# Fitting a helical minibinder to the sheet of CyaY

An exposed β-sheet offers a binder little to reach into. At this site, aromatic and aliphatic side chains lie among amides and charges, so a binder must cover the nonpolar surface while leaving the polar groups either partners or water. The target was the iron-sulfur cluster assembly protein CyaY from Candidatus Kinetoplastibacterium.

Target sequence: MKDSDFSILIDKLLEDVEDKINDLFSSEVDTAKSGNVLSIKFDNGCNMVINSQNSIQELWFAVSNMGGFHYKYDNGRWIDNRNGLNFSELLSKCCSDIIGRKVILDF

Starting minibinder, 89 residues: MLERVKELAKEGEKLVEKGGVKNLNKPGMPLVLQYLYMLKGAESEEEVKYIIRSMLENLNEEQKEMFIELFPEDKREEIKEFIEFVKNQ

Predicted starting complex, target first:
Amino acid sequence: MKDSDFSILIDKLLEDVEDKINDLFSSEVDTAKSGNVLSIKFDNGCNMVINSQNSIQELWFAVSNMGGFHYKYDNGRWIDNRNGLNFSELLSKCCSDIIGRKVILDF
Amino acid sequence: MLERVKELAKEGEKLVEKGGVKNLNKPGMPLVLQYLYMLKGAESEEEVKYIIRSMLENLNEEQKEMFIELFPEDKREEIKEFIEFVKNQ
Repeated sequence: MKDSDFSILIDKLLEDVEDKINDLFSSEVDTAKSGNVLSIKFDNGCNMVINSQNSIQELWFAVSNMGGFHYKYDNGRWIDNRNGLNFSELLSKCCSDIIGRKVILDF
Repeated sequence: MLERVKELAKEGEKLVEKGGVKNLNKPGMPLVLQYLYMLKGAESEEEVKYIIRSMLENLNEEQKEMFIELFPEDKREEIKEFIEFVKNQ
């Protein structure tokens, strides 16, 4: 993928994630986006950081009390380098656990 | 090195959670914290090296110090030694 295409993809992804998280959690979450880094802080103390590693074209997703995950973009999905849950699936699981009901996010 | 780095990252995370780290609202802190969380979740020594090399490339000197300050005072020299080890690989 060209570096410019990757940057556009990441910009859209981070904006979409920020919008969805704020829609779901409203005043129970605080988000901040700076460049290619999105920070999400939940009232329950959970912290998430989502950013890109542009030189290797990876998406990195870190969750407090869980750890970190890294993905490559493949056929419209962010695929886990360890072949676990993809980005949308893990984010959906985390959000579902926080809100106490099933949440399905699709990025 | 893998298990020790992960143990140190857990100690740093606990310090952050109980409010023992100054300047958590400082610009660039989310990226600094991401490296802490990524190290905690690493599953191999090669992944630890990869994360540390990314940190060395992407953090400025102030942010590298912010990363060190995530750890308890008595552990900071140990984490600096790991970083230096990876840098010399």

Binder helix 2 lay across the target's Val49, Trp60 and Ala62. Helix 3 met the target's Gln53, Glu58, His70 and Arg82, while helix 1 reached its Asn65. All structures and outcomes here were computed, not measured. Each trial made one substitution in the parent sequence, meaning the best binder design up to that point.

1. M38F, in helix 2, left predicted affinity about the same and was not kept. Methionine had rested against the target's Trp60, Gly68 and His70, and phenylalanine also reached Phe61, Ala62 and Phe69. Binder Gln34, however, lost its hydrogen bond to the Trp60 backbone, which may have offset the broader packing.

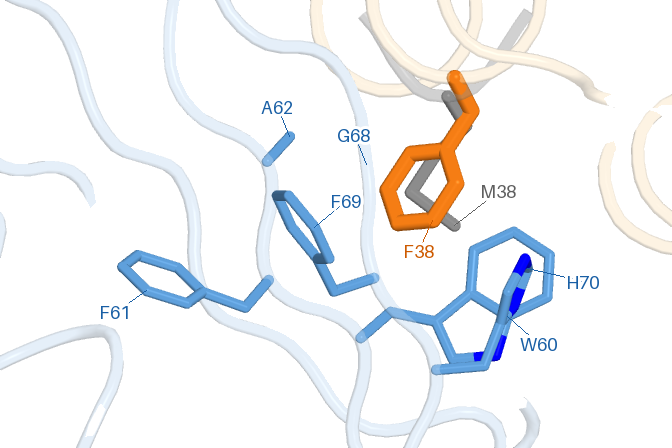
M38F, with the old side chain gray, the new one orange, and target residues including Trp60, Phe61 and His70 blue. Dashes in these pictures mark polar contacts in a single prediction; only those that persist from model to model count as bonds in the text.

2. F82H, in helix 5, ranked level with the parent sequence, which was retained. Neither side chain made steady contact with the target.

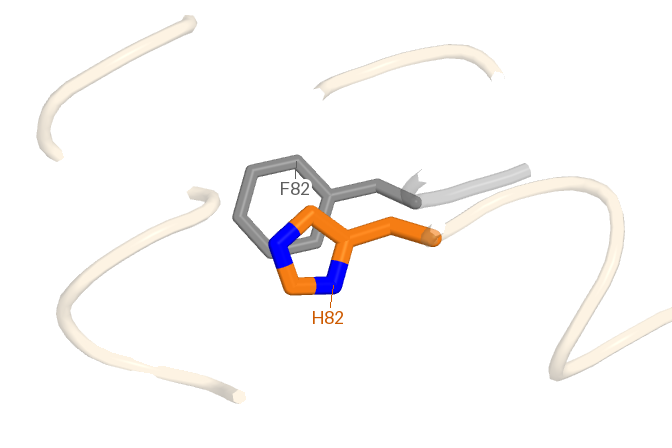
F82H, with no target residue near enough to draw.

3. Y37W, in helix 2, made no clear difference to predicted binding and was set aside. Tryptophan kept tyrosine's packing against target Asn47, Ala62 and Ser64 and added Val63, but the backbone hydrogen bond to Gly68 disappeared. Elsewhere, binder Tyr35 gained a hydrogen bond to target Gln53, and binder Glu17 lost one to target Asn65.

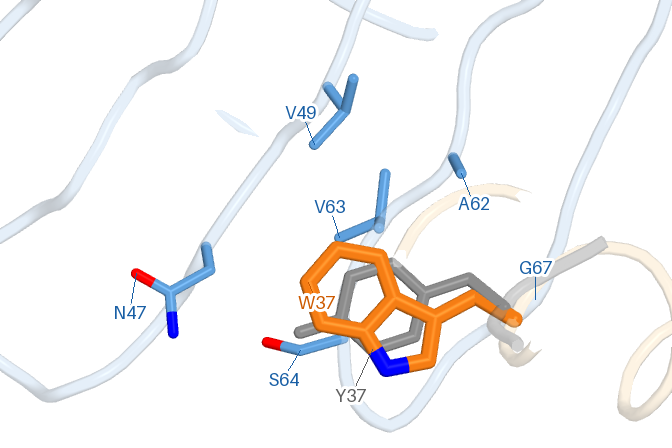
Y37W beside target Asn47, Ala62, Val63 and Ser64.

4. With E17S, in helix 1, predicted affinity hardly moved, and the parent sequence stood. Serine gave up the hydrogen bond to target Asn65, while binder Glu47 gained packing against target His70. The lost bond was probably worth little, as is common where water can take a partner's place.

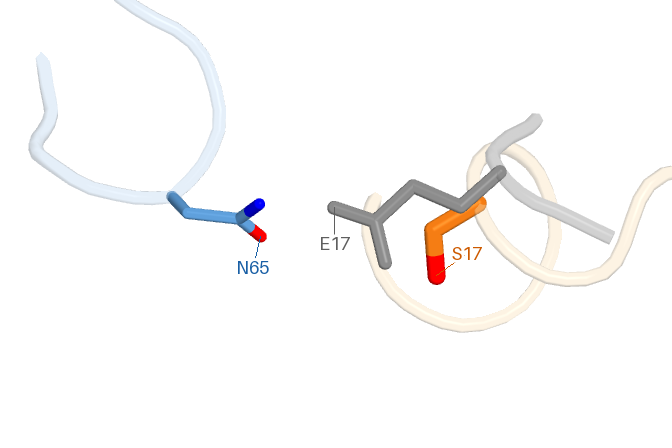
E17S near target Asn65.

5. E47Q, in helix 3, ranked far lower. Glutamate had formed a salt bridge with target Arg82 and a hydrogen bond with target His70. The variant could not be placed reliably, so its contacts were unknown. Because glutamine is similar in size but neutral, the missing charge was the likely cause.

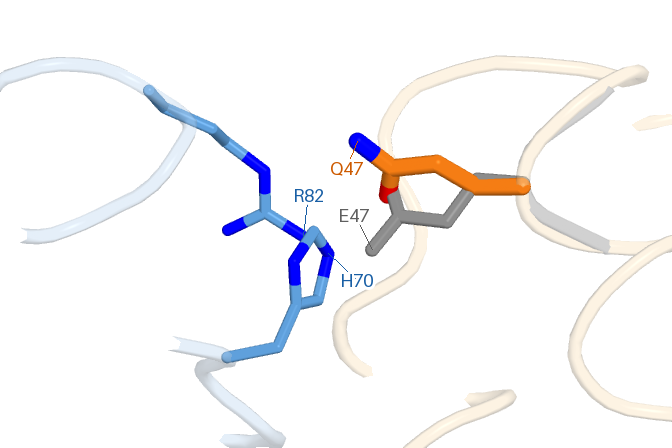
E47Q laid onto the parent sequence's pose, beside target His70 and Arg82.

6. Y50K, in helix 3, was predicted to strengthen binding greatly and entered the parent sequence. Tyrosine had lain against target Ile56 and Trp60 and hydrogen-bonded to Glu58. Lysine formed a salt bridge with Glu58 while still packing against Trp60, a pairing that seems to suit a long hydrocarbon chain with a positive tip. Binder Met38, Glu47 and Ile51 gained packing against target Ala62, His70 and Trp60, respectively, although binder Pro30 lost its contact with target Val49.

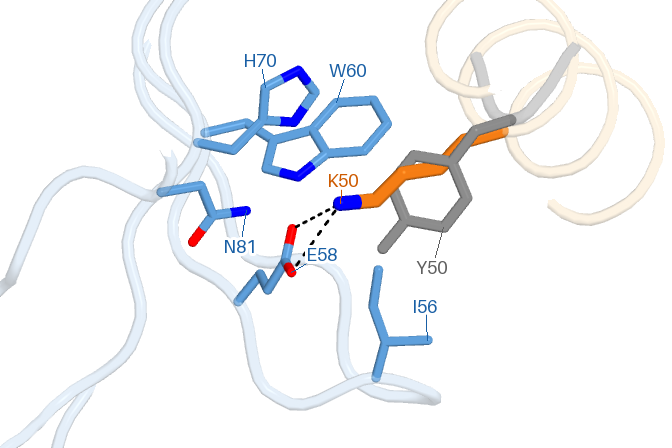
Y50K among target Ile56, Glu58, Trp60 and His70.

7. M38F, now alongside Lys50, ranked about the same as the parent sequence and was not adopted. The ring added target Phe61 and Phe69 to methionine's contacts. In exchange, binder Glu17 lost its hydrogen bond to target Asn65, and binder Tyr35 and Glu47 lost packing against target Trp60 and His70, respectively.

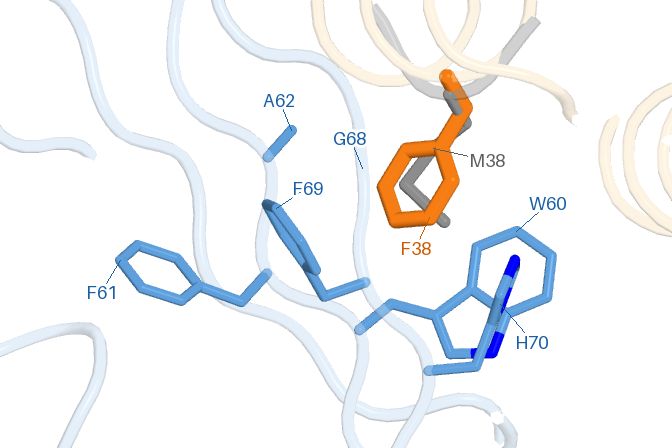
M38F beside target Trp60, Phe61, Phe69 and His70.

8. S54D, in helix 3, ranked much lower. Serine had hydrogen-bonded to target Gln53 and sat against Trp60, but the aspartate variant yielded no trustworthy arrangement of the complex. A carboxylate is costly to strip of water and may have been poorly tolerated so close to the indole ring.

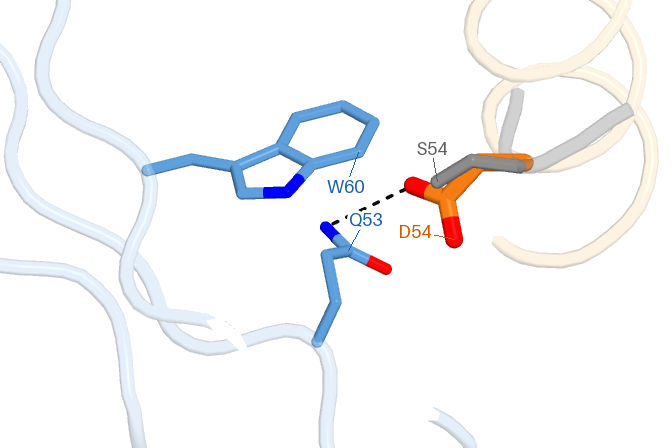
S54D beside target Gln53 and Trp60.

9. Predicted affinity was lower with K50T. Threonine only grazed target Ile56, losing both the Glu58 salt bridge and the Trp60 packing. Binder Met38 also lost contact with target Ala62, though binder Tyr37 gained a backbone hydrogen bond with target Gly68. Together with the tyrosine comparison, this suggested that position 50 benefits from combining reach with positive charge.

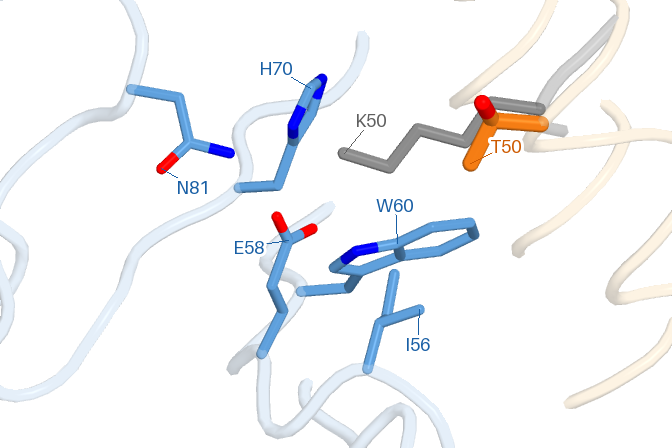
K50T among target Ile56, Glu58 and Trp60.

10. E47D was predicted to weaken binding. Aspartate preserved the salt bridge with target Arg82 but, being one methylene shorter, lost the hydrogen bond and packing with His70. The penalty was milder than for glutamine in the earlier parent sequence, suggesting that charge mattered most and length also counted.

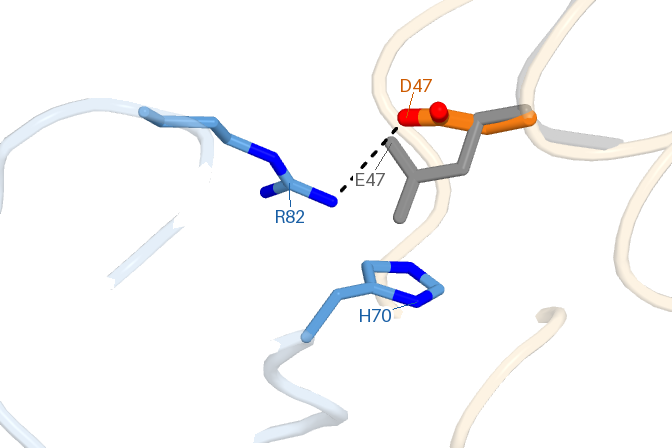
E47D beside target His70 and Arg82.

11. Q34N, in helix 2, was predicted to destabilize the complex severely. Glutamine had spanned neighboring target strands, hydrogen-bonding to Asn51 and to the backbones of Val49 and Trp60 while packing against Val49 and Ala62. Asparagine held only the Val49 contacts, apparently too short to bridge the sheet.

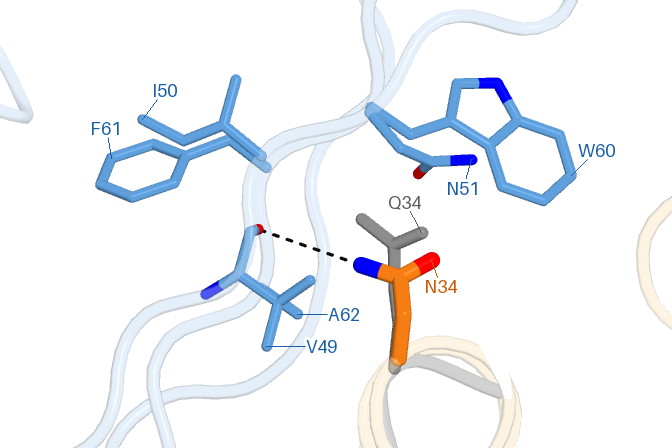
Q34N over target Val49, Asn51, Trp60 and Ala62.

12. Q34Y ranked far lower than the parent sequence. No dependable binding mode emerged to compare with glutamine's contacts. A rigid, bulky ring may not have fitted between helix 2 and the sheet.

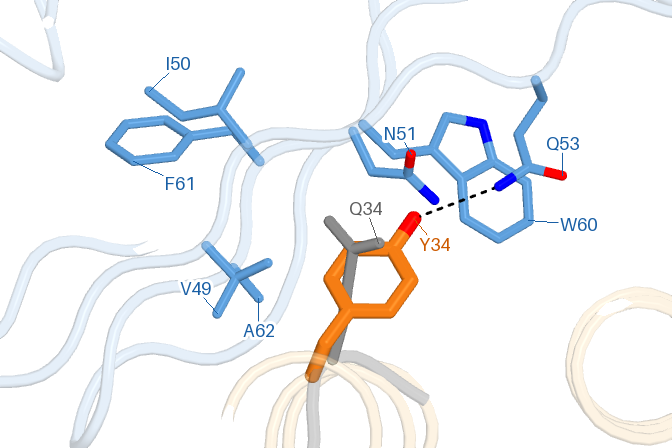
Q34Y with target Val49, Asn51, Gln53 and Trp60.

13. With S54N, predicted affinity was much lower. Asparagine retained serine's hydrogen bond to target Gln53 and its contact with Trp60, but binder Gln34, Glu47 and Lys50 lost packing against target Ala62, His70 and Trp60, respectively. The larger side chain may have propped the surfaces apart. Since aspartate is about the same size, bulk could explain both results at this position without invoking charge.

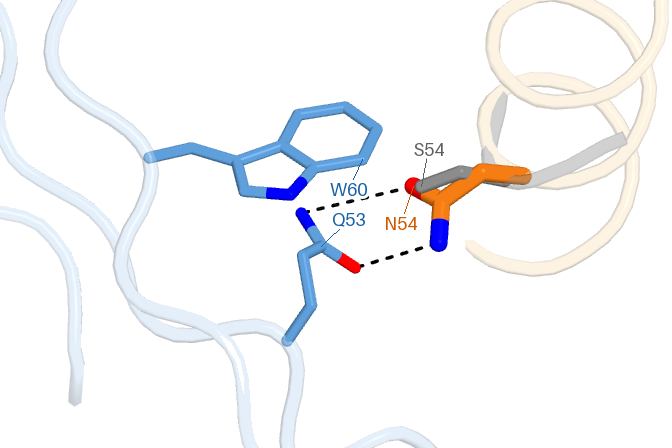
S54N beside target Gln53 and Trp60.

14. Y35R, in helix 2, was predicted to destabilize the complex. Tyrosine had leaned on target Trp60, whereas arginine merely brushed Asn51 and Gln53. Binder Pro30 regained contact with target Val49, apparently too little to replace the aromatic packing.

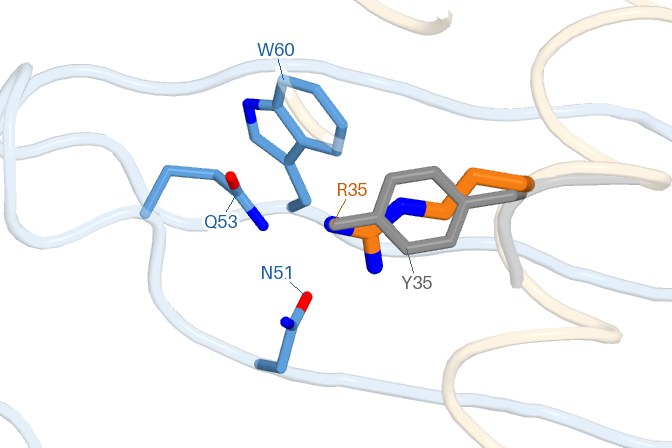
Y35R near target Asn51, Gln53 and Trp60.

15. K40H, in helix 2, ranked higher and was carried forward with Lys50. Lysine had made only glancing contact with target Asn65 and Met66, and histidine just skimmed Asn65. Binder Tyr37 gained packing against target Val63, but these small differences did not clearly explain the improvement.

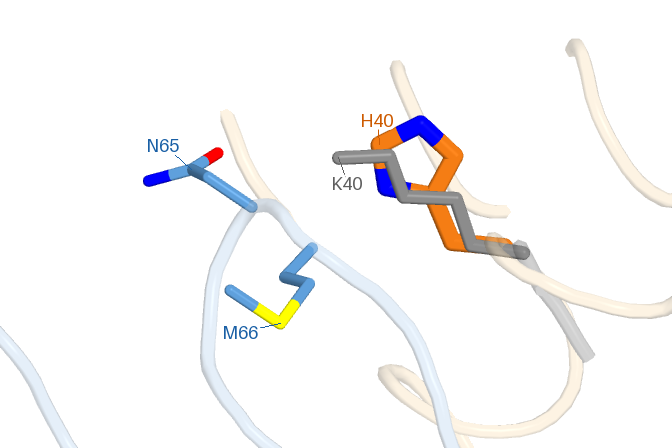
K40H near target Asn65 and Met66.

16. M38F, in the parent sequence carrying His40 and Lys50, left predicted affinity essentially unchanged, so methionine stayed. Phenylalanine again added target Phe61 and Phe69, this time with no losses elsewhere. That weakened the earlier idea of a trade-off: the extra contacts may simply have contributed little.

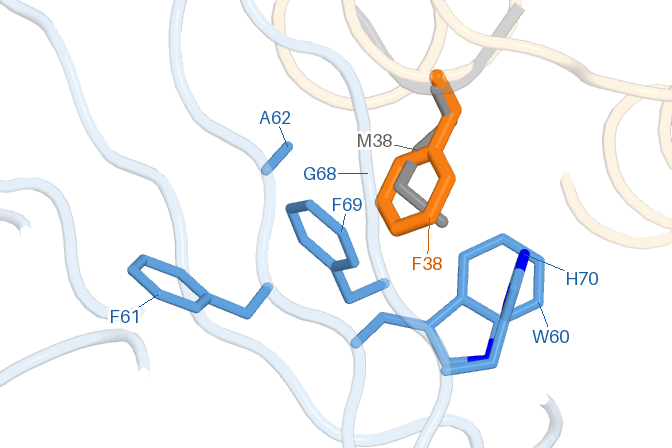
M38F among target Trp60, Phe61, Ala62 and Phe69.

17. Predicted affinity was higher with Q34M, which was kept. Methionine gave up glutamine's hydrogen bonds and packed against target Val49, Asn51, Trp60 and Ala62, while binder Leu31 gained contact with target Asn51. Methionine has glutamine's reach and flexibility without the cost of burying an amide. A need for that shape would also account for the results with short asparagine and bulky tyrosine.

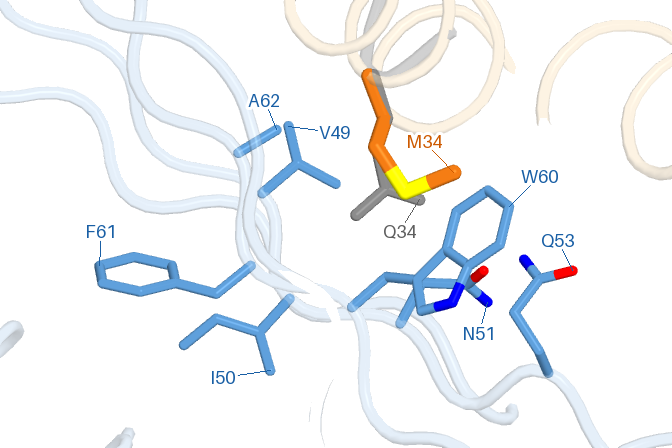
Q34M over target Val49, Asn51, Trp60 and Ala62.

The best design overall was Q34M/K40H/Y50K. It ranked far higher than the starting design, and its interface was predicted with confidence.

Final sequence: MLERVKELAKEGEKLVEKGGVKNLNKPGMPLVLMYLYMLHGAESEEEVKKIIRSMLENLNEEQKEMFIELFPEDKREEIKEFIEFVKNQ

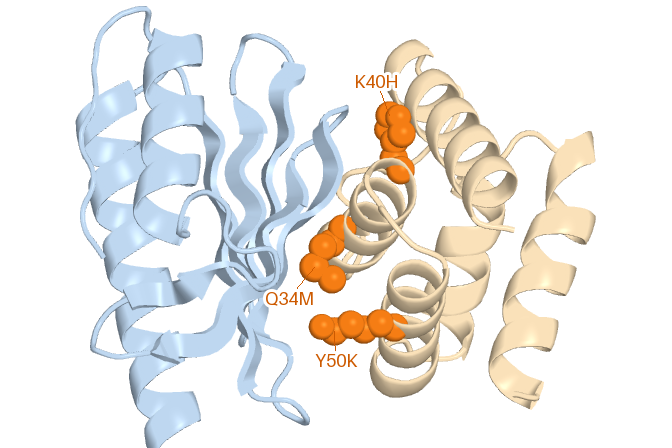
The final complex, with the target pale blue, the binder pale orange and the Q34M/K40H/Y50K side chains as orange spheres.

Against this face of CyaY, the predictions favor nonpolar packing from helix 2 around target Trp60. Binder position 34 does best with a long, flexible, unbranched side chain, methionine ahead of glutamine, and position 35 prefers tyrosine to arginine. Larger aromatic groups at 37 and 38 bring no predicted benefit. Histidine is favored over lysine at 40, for unclear reasons.

Along helix 3, the predictions favor complementary charges with enough reach: binder Glu47 for target Arg82 and His70, and binder Lys50 for target Glu58 and Trp60. They also favor a small serine at 54, beside target Gln53. The changes to avoid, as modelled, are neutralizing or shortening the side chain at 47, trading lysine at 50 for a short neutral residue, enlarging 54, and placing either a short amide or a bulky ring at 34.